Design review of an antibody Fv against a bacterial EAL domain-containing protein

The target was a bacterial EAL domain-containing protein, and the sequence used may represent just one domain of it. Its site spanned helices and adjoining loops, mixing hydrophobic side chains with acidic and basic ones.

Target sequence: MKKMSVAYLKIDGMFIKDIVVDKVSYTMVKSINEIGKVMGLKTIAEFVENEKILQVLQEIGVDYAQGYHIHKPEAL

Starting antibody: VH: QVQLQESGPGLVAPSQSLSITCTVSGFSIDGYFFNWVRQPPGKGLEWLGMIGVFDDPSYNSALKSRLSISKDNSKSQVFLKMNSLHTDDTARYYCARKTTDGLAYWGQGTTLTVSS VL: DIVLTQSPASLSASVGETVTITCRASGNINKRLAWYQQKQGKSPQLLVYYASNLADGVPSRFSGSGSGTQYSLKINSLQPEDFGSYYCQHSGNGLSTFGGGTKLEIK

Computed backbone of the complex, before any changes:
């Protein structure tokens, strides 16, 4: 029996690409992720291109990442 | 070659404050996550907190009211401050750098003894 | 906050034996679990990250496995240099925690 589908909240790659160097992008992703948690949604970050971006997303608590060498969302 | 070196006061009286510096060489600290971990004599590892980007640290929930973590990118230094010391704070204090999903680089640690 | 329960707390084994150490999380941690070895008087050393990936330079006799809330570190063909303490660690959502540790002693 398949489990209930989980709704996702996708975080636009424009915020992800600059998350390490731009405080506005960082703050926006953090806020979007908190909204997702309050709403019971799983968050997914697009265009995750390198290790520094990945580490920031992990510590923010983003649920999934998609991008460089990744075709499907991977759990964070 | 990446090296982390902790330095601190060694011996501090109860109720005083601790300041420990982690000096990083061979690498820029900008954009990387650094963690503070302590180990009381004969006991296990206890995570204290971390700092990564934009001066946005996180702390062990039980110790949060006594901890402050900061950094200075220009000096390649990460700082740990702990207030209101107890004898139970006697431990070896480590700084460590996070890689993908683990702490791959550790300093040798510095020992703090809290005693009157 | 996630709590990691590590077992056993201590373990005695002979050279050449295979041992397994377990780490149970209080909630699903999605394989975000690392294993460390700490020899007496030394800093911890990363063995495994993301549940099953061996860190650089770690012998292939070490392996990690698990998912959800249940994780294990297996050491095949135990060597004299493998005795010491082992810790699991989870990091996520800006927080981190260690298991209580397992002391591995040679019989």
């Amino acid at each position: 029996m398949k489990k209930m589908s989980v709704a996702y909240l996708k975080i636009d790659g424009m915020f992800i690409k600059d998350i390490v160097v731009d405080k506005v992008s960082y703050t926006m992703v953090k806020s979007i992720n908190e909204i997702g948690k309050v709403m019971g949604l799983k968050t997914i970050a697009e265009f995750v291109e390198n290790e520094k971006i990945l580490q920031v997303l992990q510590e923010i608590g983003v649920d999934y990442a998609q991008g460089y060498h990744i075709h499907k969302p991977e759990a964070l | 070659q990446v090296q982390l070196q902790e330095s601190g006061p060694g011996l501090v009286a109860p109720s005083q404050s601790l300041s420990i510096t982690c000096t990083v060489s061979g690498f820029s600290i900008d954009g990387y996550f650094f963690n503070w971990v302590r180990q009381p004599p004969g006991k296990g590892l206890e995570w204290l907190g971390m700092i990564g980007v934009f001066d946005d640290p996180s702390y062990n929930s039980a110790l949060k009211s006594r901890l402050s973590i900061s950094k200075d990118n220009s000096k390649s230094q990460v700082f740990l401050k702990m207030n209101s010391l107890h004898t139970d704070d006697t431990a070896r204090y480590y700084c460590a750098r996070k890689t993908t999903d683990g702490l791959a680089y550790w300093g040798q640690g510095t020992t703090l003894t809290v005693s009157s | 906050d996630i709590v990691l329960t590590q077992s056993p707390a201590s373990l005695s084994a002979s050279v050449g034996e295979t041992v397994t150490i377990t780490c149970r999380a209080s909630g699903n941690i999605n394989k975000r679990l690392a294993w460390y070895q700490q020899k007496q008087g030394k800093s911890p050393q990363l063995l495994v990250y993301y549940a099953s990936n061996l860190a650089d330079g770690v012998p292939s006799r070490f392996s990690g496995s698990g998912s959800g809330t249940q994780y294990s570190l297996k050491i095949n063909s135990l060597q004299p240099e493998d005795f010491g303490s082992y810790y699991c660690q989870h990091s996520g959502n800006g927080l981190s925690t260690f298991g209580g540790g397992t002391k591995l002693e040679i019989k």

All structures and changes in binding described here came from computation, and none was checked by experiment. The prefixes H: and L: mark the antibody's heavy and light chains, and unprefixed residues belong to the target. Numbering runs sequentially along each chain.

In the starting model, H:Phe54 lay against the stretch from Val20 to Lys23 and against Tyr26, while H:Asp56 engaged Tyr26 and Lys30. H:Phe33 rested on Gln55, Val56 and Glu59, and both H:Lys98 and L:Arg32 formed salt bridges with Glu59. Each candidate was made from the best design so far, called the parent sequence.

1. H:Tyr32Arg, L:Tyr50Leu and L:Gly92Pro together were predicted to diminish binding greatly. In CDR-H1, H:Tyr32 had rested against Lys52, so arginine may have brought like charges together. The light-chain residues had only grazed the target. No reliable complex emerged to show which edit was responsible, and the starting design remained the parent sequence.

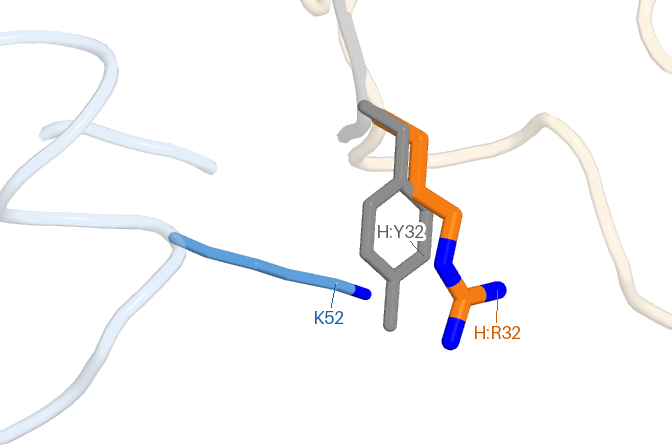
H:Tyr32Arg is overlaid on the earlier pose beside Lys52, with the old side chain in gray, the new one in orange and the target residue in blue. Dashes in these pictures mark polar contacts in a single prediction; the text goes by what most predictions agree on, which may be fewer bonds.

2. The candidate with H:Phe54Tyr, H:Asp56Phe and H:Thr100Leu was predicted to diminish binding sharply and was dropped. Its placement on the target was uncertain. Phenylalanine could supply neither the hydrogen bond to Tyr26 nor the salt bridge to Lys30 that H:Asp56 had made from CDR-H2, and the added hydroxyl at H:54 may have fitted poorly. H:Thr100 had made only slight contact.

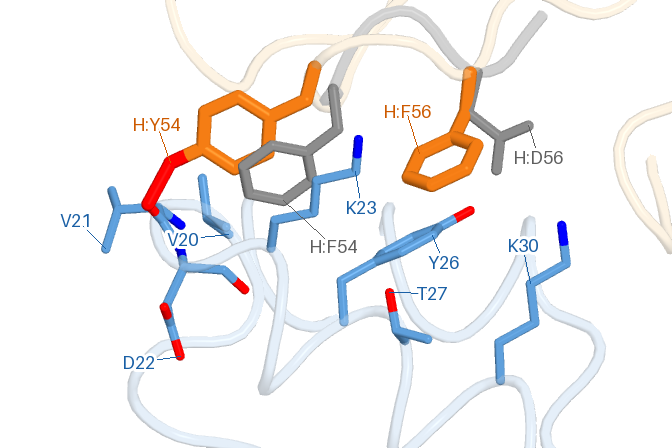
H:Phe54Tyr and H:Asp56Phe are shown with target residues Val20 to Lys23, Tyr26 and Lys30.

3. Combining H:Tyr32Arg, H:Val53Lys and H:Thr99Tyr was predicted to diminish binding severely. H:Val53 had sat against Tyr26 and Val56, a largely nonpolar surface likely to suit lysine poorly. H:Thr99 had bonded to Gln55 through its backbone, so the effect of a new side chain was harder to judge. The candidate gave no dependable bound structure and was discarded.

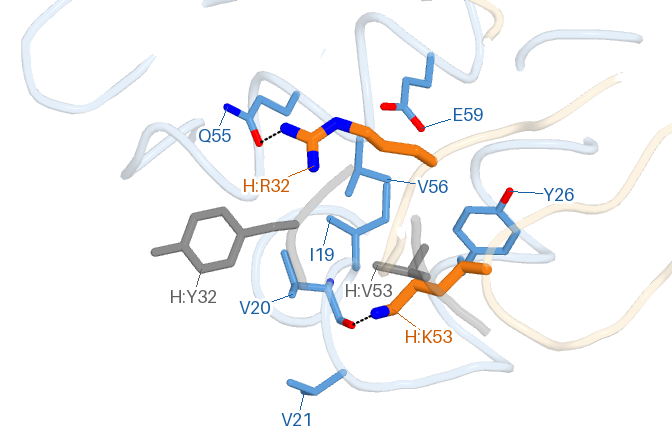
H:Val53Lys and H:Tyr32Arg appear with target residues including Val20, Tyr26, Val56 and Glu59.

4. H:Phe33Tyr, H:Phe54Tyr and L:Gly94Asp were predicted to diminish binding by a wide margin and were not kept. The heavy-chain edits added hydroxyls to rings already lying against the target. The light-chain edit placed an acid where the backbone had bonded to that of Glu59. Crowding or repulsion was conceivable, but the complex was too uncertain to tell.

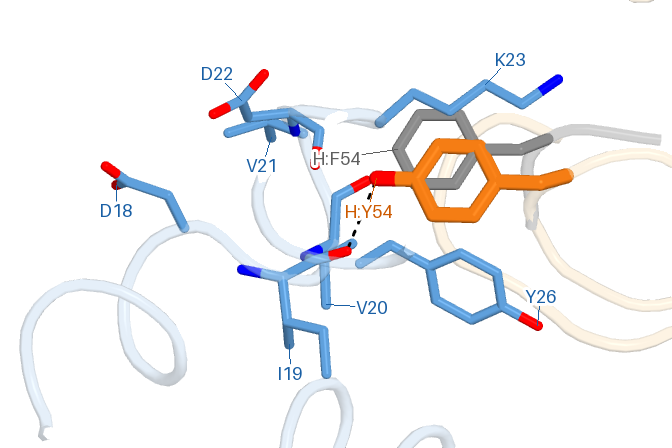
H:Phe54Tyr is shown beside target residues Asp18 to Lys23 and Tyr26.

5. A candidate carrying H:Gly31Trp, H:Phe54Glu and L:Tyr50Leu was predicted to diminish binding greatly. Glutamate removed the ring that had covered Val20, Val21 and Tyr26, and may have been repelled by Asp22. Tryptophan added considerable bulk where H:Gly31 had just brushed Val20 and Lys52. No trustworthy pose separated these possibilities, and the parent sequence stood.

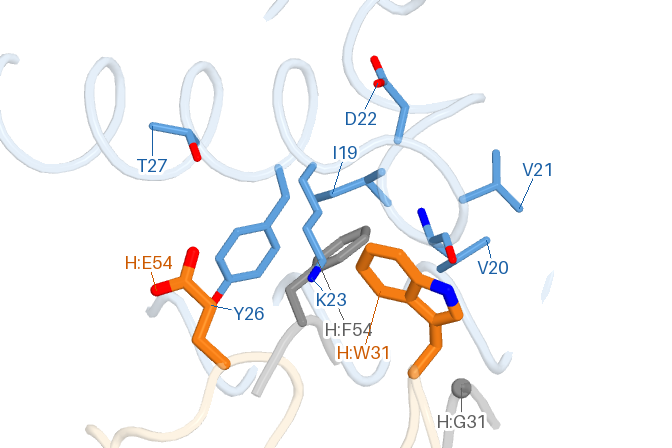
H:Phe54Glu and H:Gly31Trp are drawn with target residues Ile19 to Lys23 and Tyr26.

6. Together, H:Asp56Glu, L:Asn30Phe and L:Gly92Ala were predicted to diminish binding steeply and were set aside. Glutamate preserved the charge that had paired with Lys30, though on a longer side chain. L:Asn30 had only skimmed Ala75 and Leu76, as L:Gly92 had Gln58 and Glu59. These contacts did not explain so large a loss, and the new complex could not be modelled reliably.

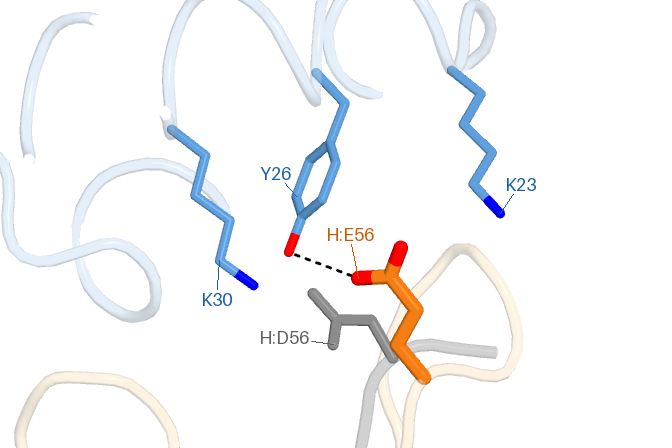
H:Asp56Glu appears beside target residues Lys23, Tyr26 and Lys30.

7. The edits H:Phe54Ser, L:Arg32Gly and L:Tyr50Ile were predicted to diminish binding strongly. Serine gave up the broad surface of H:Phe54. Glycine removed the CDR-L1 side chain that had paired with Glu59, bonded to the Gln58 backbone and leaned on Leu76. Stripping contacts from both chains plausibly explained why no convincing pose was found, and the edits were dropped.

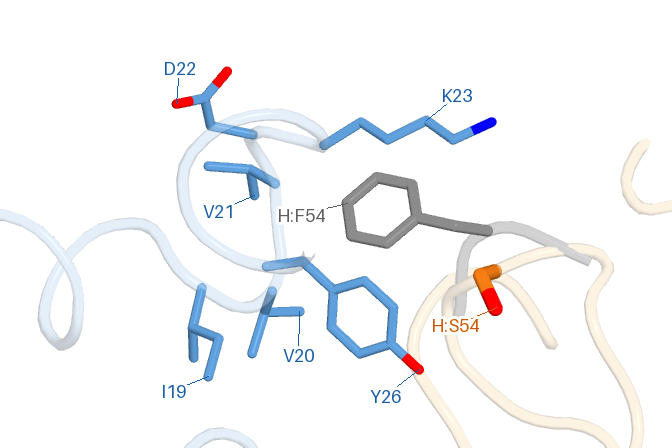
H:Phe54Ser is overlaid on the earlier pose, with target residues Ile19 to Lys23 and Tyr26.

8. H:Thr100Leu, H:Asp101Ser and L:Gly92Arg were predicted to boost binding, and this candidate became the parent sequence. In CDR-H3, leucine settled against Glu51, Leu54 and Gln55, which threonine had hardly reached. In CDR-L3, arginine replaced a glancing contact with a salt bridge to Asp63 and a hydrogen bond to the Leu76 backbone. H:Ser101 made no lasting contact, though removing an acid near this acidic helix may have helped. The gains apparently outweighed the loss of contacts from H:Met50 and L:Ser91 to Glu59 and of L:Arg32 packing against Gln58, but no single edit could be credited.

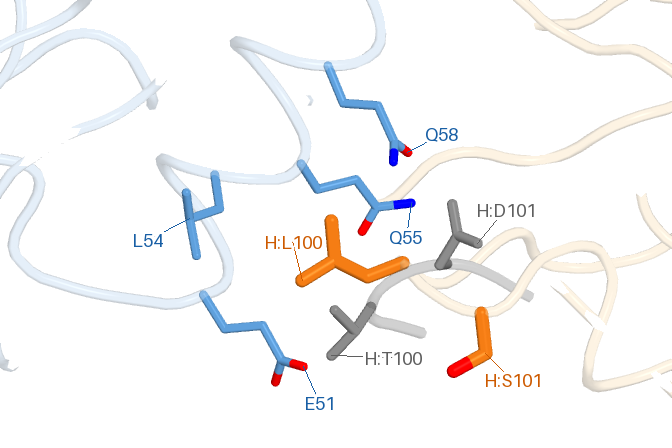
H:Thr100Leu and H:Asp101Ser are shown with target residues Glu51, Leu54, Gln55 and Gln58.

9. With H:Tyr32Glu, H:Gly52Ile and H:Leu103Pro, predicted binding was essentially unchanged, so the parent sequence was retained. H:Glu32 turned packing against Lys52 into a salt bridge, H:Ile52 reached Tyr26, and H:Pro103 stayed clear of the target. Elsewhere, H:Met50 regained Glu59 as H:Phe33 lost it, and the backbones of H:Gly31 and L:Ser91 bonded to Lys52 and Gln58, respectively. It was unclear why these additions brought no net benefit.

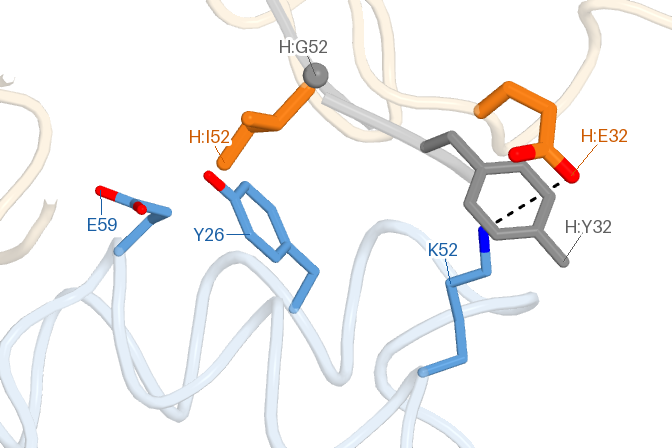
H:Tyr32Glu and H:Gly52Ile appear with target residues Tyr26, Lys52 and Glu59.

10. Introducing H:Tyr32Ile, H:Lys98Tyr and L:Arg92Gln was predicted to diminish binding drastically. H:Lys98 had paired with Glu59 and L:Arg92 with Asp63, and neutral replacements could sustain neither salt bridge. That was a likely cause, although the ring against Lys52 was also removed and no credible complex was available to inspect. The candidate was discarded.

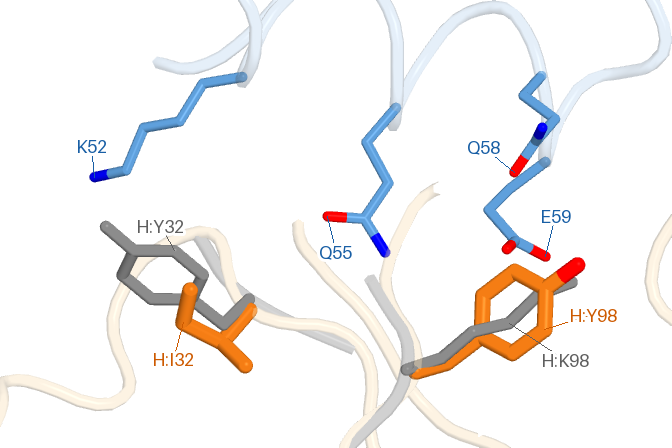
H:Lys98Tyr and H:Tyr32Ile are overlaid on the earlier pose, with target residues Lys52, Gln55, Gln58 and Glu59.

11. H:Tyr32Ser, H:Phe33Glu and H:Phe54Tyr were predicted to diminish binding greatly and went no further. The bound arrangement was unresolved, but exchanging H:Phe33 for an acid probably sacrificed packing against Val56 and set a negative charge near Glu59. Tyrosine at H:54 had again appeared in a much poorer candidate, though always alongside other suspect edits.

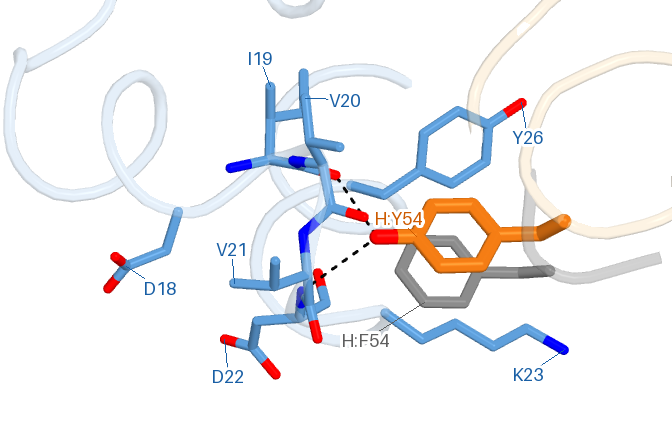
H:Phe54Tyr is drawn with target Tyr26 and the stretch from Asp18 to Lys23.

12. The combination of H:Asp30Thr, H:Tyr32Glu and H:Pro57Thr was predicted to boost binding and was carried forward as the parent sequence. H:Glu32 formed a salt bridge with Lys52, where tyrosine had simply packed, and the H:Gly31 backbone bonded to the same lysine. L:Arg92 lost its bond to the Leu76 backbone. Neither new threonine held a contact with the target. Because the same salt bridge had appeared in candidate 9 without a net gain, the threonines may have contributed indirectly, perhaps through loop shape.

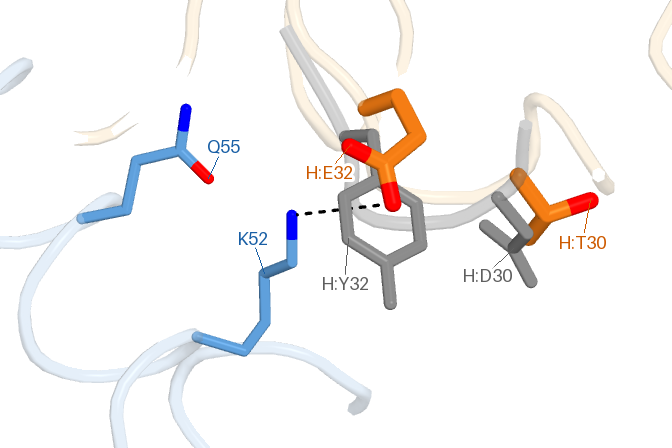
H:Tyr32Glu and H:Asp30Thr are shown with target residues Lys52 and Gln55.

13. A candidate bearing H:Phe33Lys, H:Asp56Ile and L:Gly94Asn was predicted to diminish binding severely and was not adopted. Although lysine might have paired with Glu59, it removed the ring lying on Gln55 and Val56. Isoleucine could not reproduce the polar contacts of H:Asp56 with Tyr26 and Lys30. With no reliable pose, the fate of the backbone bond from L:94 to Glu59 was unknown.

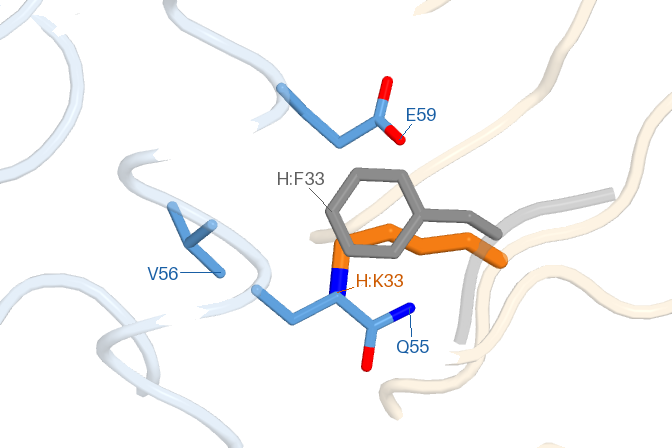
H:Phe33Lys appears beside target residues Gln55, Val56 and Glu59.

14. H:Phe54His, H:Asp56Glu and L:Gly94Ser left predicted binding about level, and the parent sequence stayed. Histidine kept most of the phenylalanine's packing and added hydrogen bonds to the backbones of Ile19 and Val20, suggesting that a compact polar ring could serve here. H:Glu56 held the Lys30 salt bridge but lost the hydrogen bond to Tyr26. L:Ser94 added a bond to the Glu59 backbone, while H:Gly31 lost its bond to Lys52. Gains and losses may have cancelled.

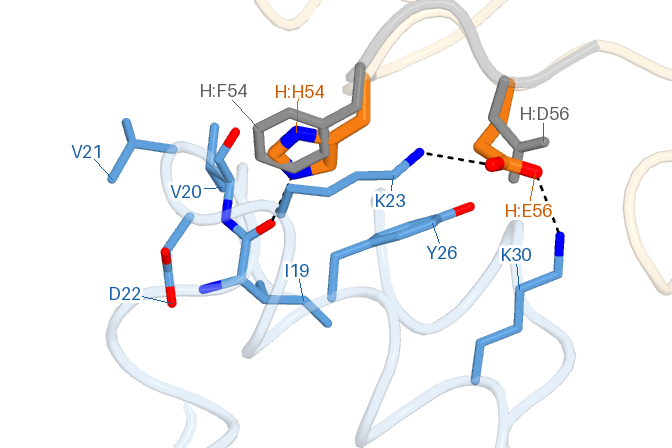
H:Phe54His and H:Asp56Glu are drawn with target residues Ile19 to Lys23, Tyr26 and Lys30.

15. Making H:Gly31Asn, H:Phe54Asn and H:Lys98His was predicted to diminish binding sharply. H:Asn54 still met Lys23 and Tyr26 but no longer covered Val20 to Asp22. H:His98 retained the backbone bond to Gln55 while losing both the packing and the salt bridge with Glu59. H:Asn31 traded a backbone bond to Lys52 for contact with Val20, and H:Arg97 now lay near the like charge of Lys52. The losses at H:54 and H:98 seemed the likeliest causes, and no edit was kept.

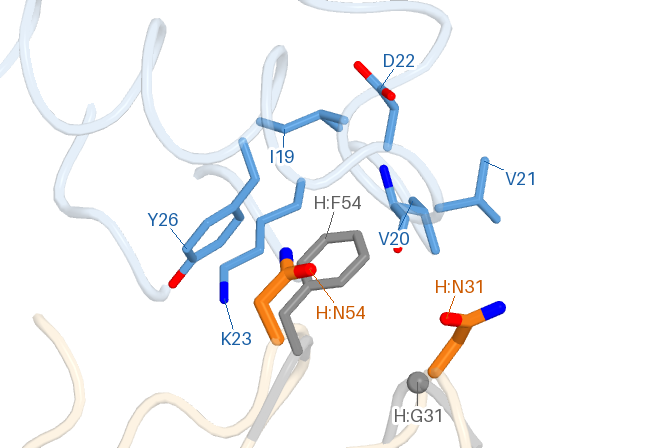
H:Phe54Asn and H:Gly31Asn are shown with target residues Ile19 to Lys23 and Tyr26.

16. After H:Gly31Ser, H:Leu100Thr and L:Gly94Asp, binding was predicted to stay much the same, and the parent sequence was unchanged. H:Ser31 preserved the backbone bond to Lys52. H:Thr100 gave up Leu54 but hydrogen-bonded to Glu51 and reached Gln58, suggesting that leucine was not essential. L:Asp94 kept its backbone bond to Glu59 and gained a salt bridge to Lys30, perhaps offset by repulsion from Glu59 itself.

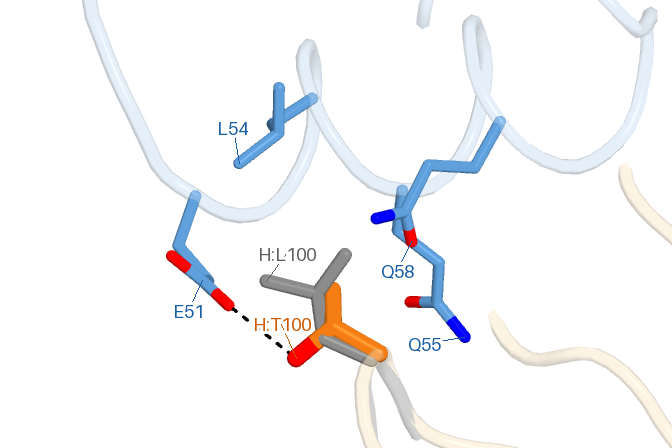
H:Leu100Thr appears with target residues Glu51, Leu54, Gln55 and Gln58.

17. H:Phe54Leu, H:Asp56Glu and L:Tyr50Phe were predicted to diminish binding and were left behind. Leucine retained Val21, Lys23 and Tyr26 but lost Val20 and Asp22, hinting that hydrophobicity alone could not replace a flat ring. H:Glu56 switched its salt bridge from Lys30 to Lys23 and made no hydrogen bond to Tyr26. L:Phe50, like the tyrosine before it, only brushed the end of the target chain.

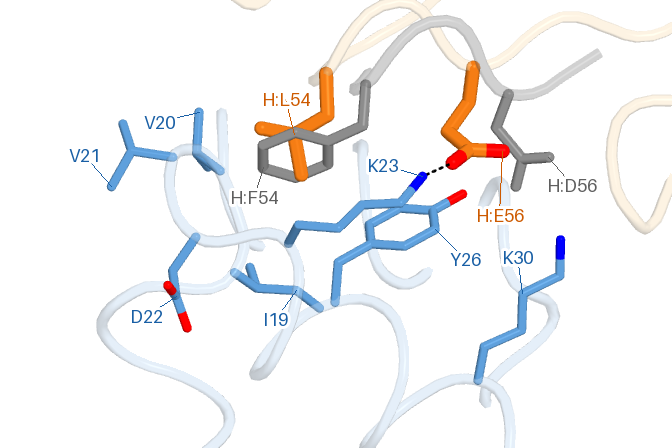
H:Phe54Leu and H:Asp56Glu are shown beside target residues Ile19 to Lys23, Tyr26 and Lys30.

18. The candidate with H:Gly52Ile, H:Gly102Pro and H:Leu103Pro was predicted to boost binding and became the parent sequence. H:Ile52 only grazed Tyr26 and Glu59, and neither proline engaged the target. Nearby, H:Val53 gained Val20, H:Met50 regained Glu59, and H:Phe33 exchanged Glu59 for Lys52. Hydrogen bonds from H:Gly31 to Lys52 and from L:Arg32 to the Leu76 backbone disappeared. Direct contacts did not explain the gain. Stiffening of CDR-H3 by H:Pro102 was one possibility, since candidate 9 had carried the other edits without benefit, although in a different background.

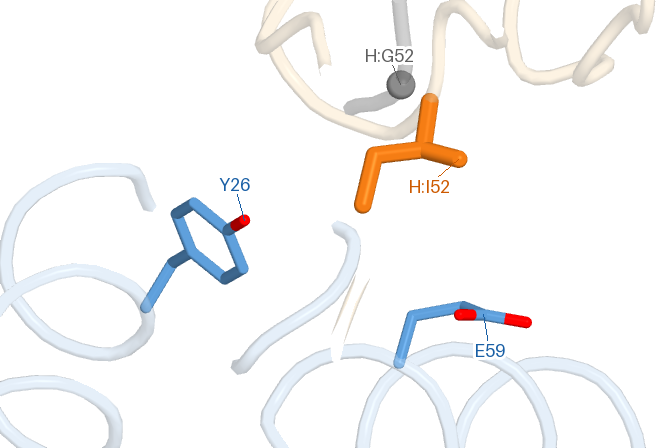
H:Gly52Ile is drawn with target residues Tyr26 and Glu59.

Candidate 18 was the best design overall. It combined its own edits with those of candidates 8 and 12, and together they were predicted to boost binding greatly over the start.

Final antibody: VH: QVQLQESGPGLVAPSQSLSITCTVSGFSITGEFFNWVRQPPGKGLEWLGMIIVFDDTSYNSALKSRLSISKDNSKSQVFLKMNSLHTDDTARYYCARKTLSPPAYWGQGTTLTVSS VL: DIVLTQSPASLSASVGETVTITCRASGNINKRLAWYQQKQGKSPQLLVYYASNLADGVPSRFSGSGSGTQYSLKINSLQPEDFGSYYCQHSRNGLSTFGGGTKLEIK

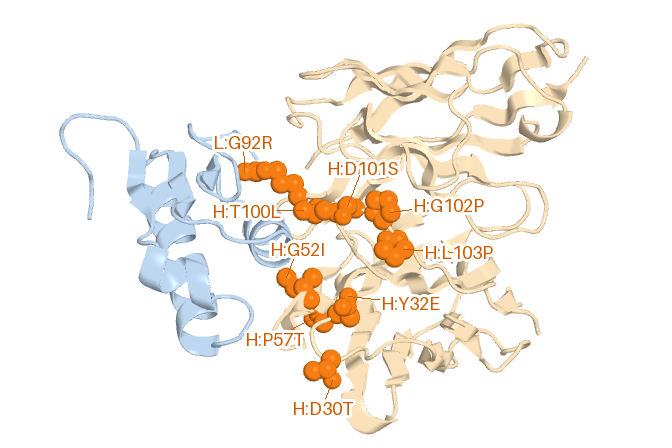
The whole final complex shows the target in pale blue, the antibody in pale orange and the side chains that differ from the start as orange spheres.

Against this target, the predictions favored a nonpolar heavy-chain surface surrounded by complementary charges. The surface from Val20 to Tyr26 was best served by a compact ring at H:54, either phenylalanine or possibly histidine. Beside it, H:Val53 and H:Phe33 covered Val56, while H:100 accommodated leucine or threonine against Glu51 and Gln55. Acids at H:32 and H:56 matched Lys52 and Lys30, with aspartate at H:56 also bonding to Tyr26. Bases at H:98 and L:92 matched Glu59 and Asp63. In the confidently modelled final complex, L:Arg32 paired with Glu74, L:Asn30 lay against Ala75 and Leu76, and the backbones of L:Asn93 and L:Gly94 held the target backbone at Gln58 and Glu59.

Since edits always came in groups, the evidence on any one position was indirect. The predictions nevertheless disfavored candidates that put a charge at H:33 or H:53, tyrosine or a non-aromatic residue at H:54, or a hydrophobic residue at H:56, and those that removed the base at H:98, L:32 or L:92. They favored keeping those contacts intact while adding charge partners at the rim and adjusting the loop residues that supported the interface.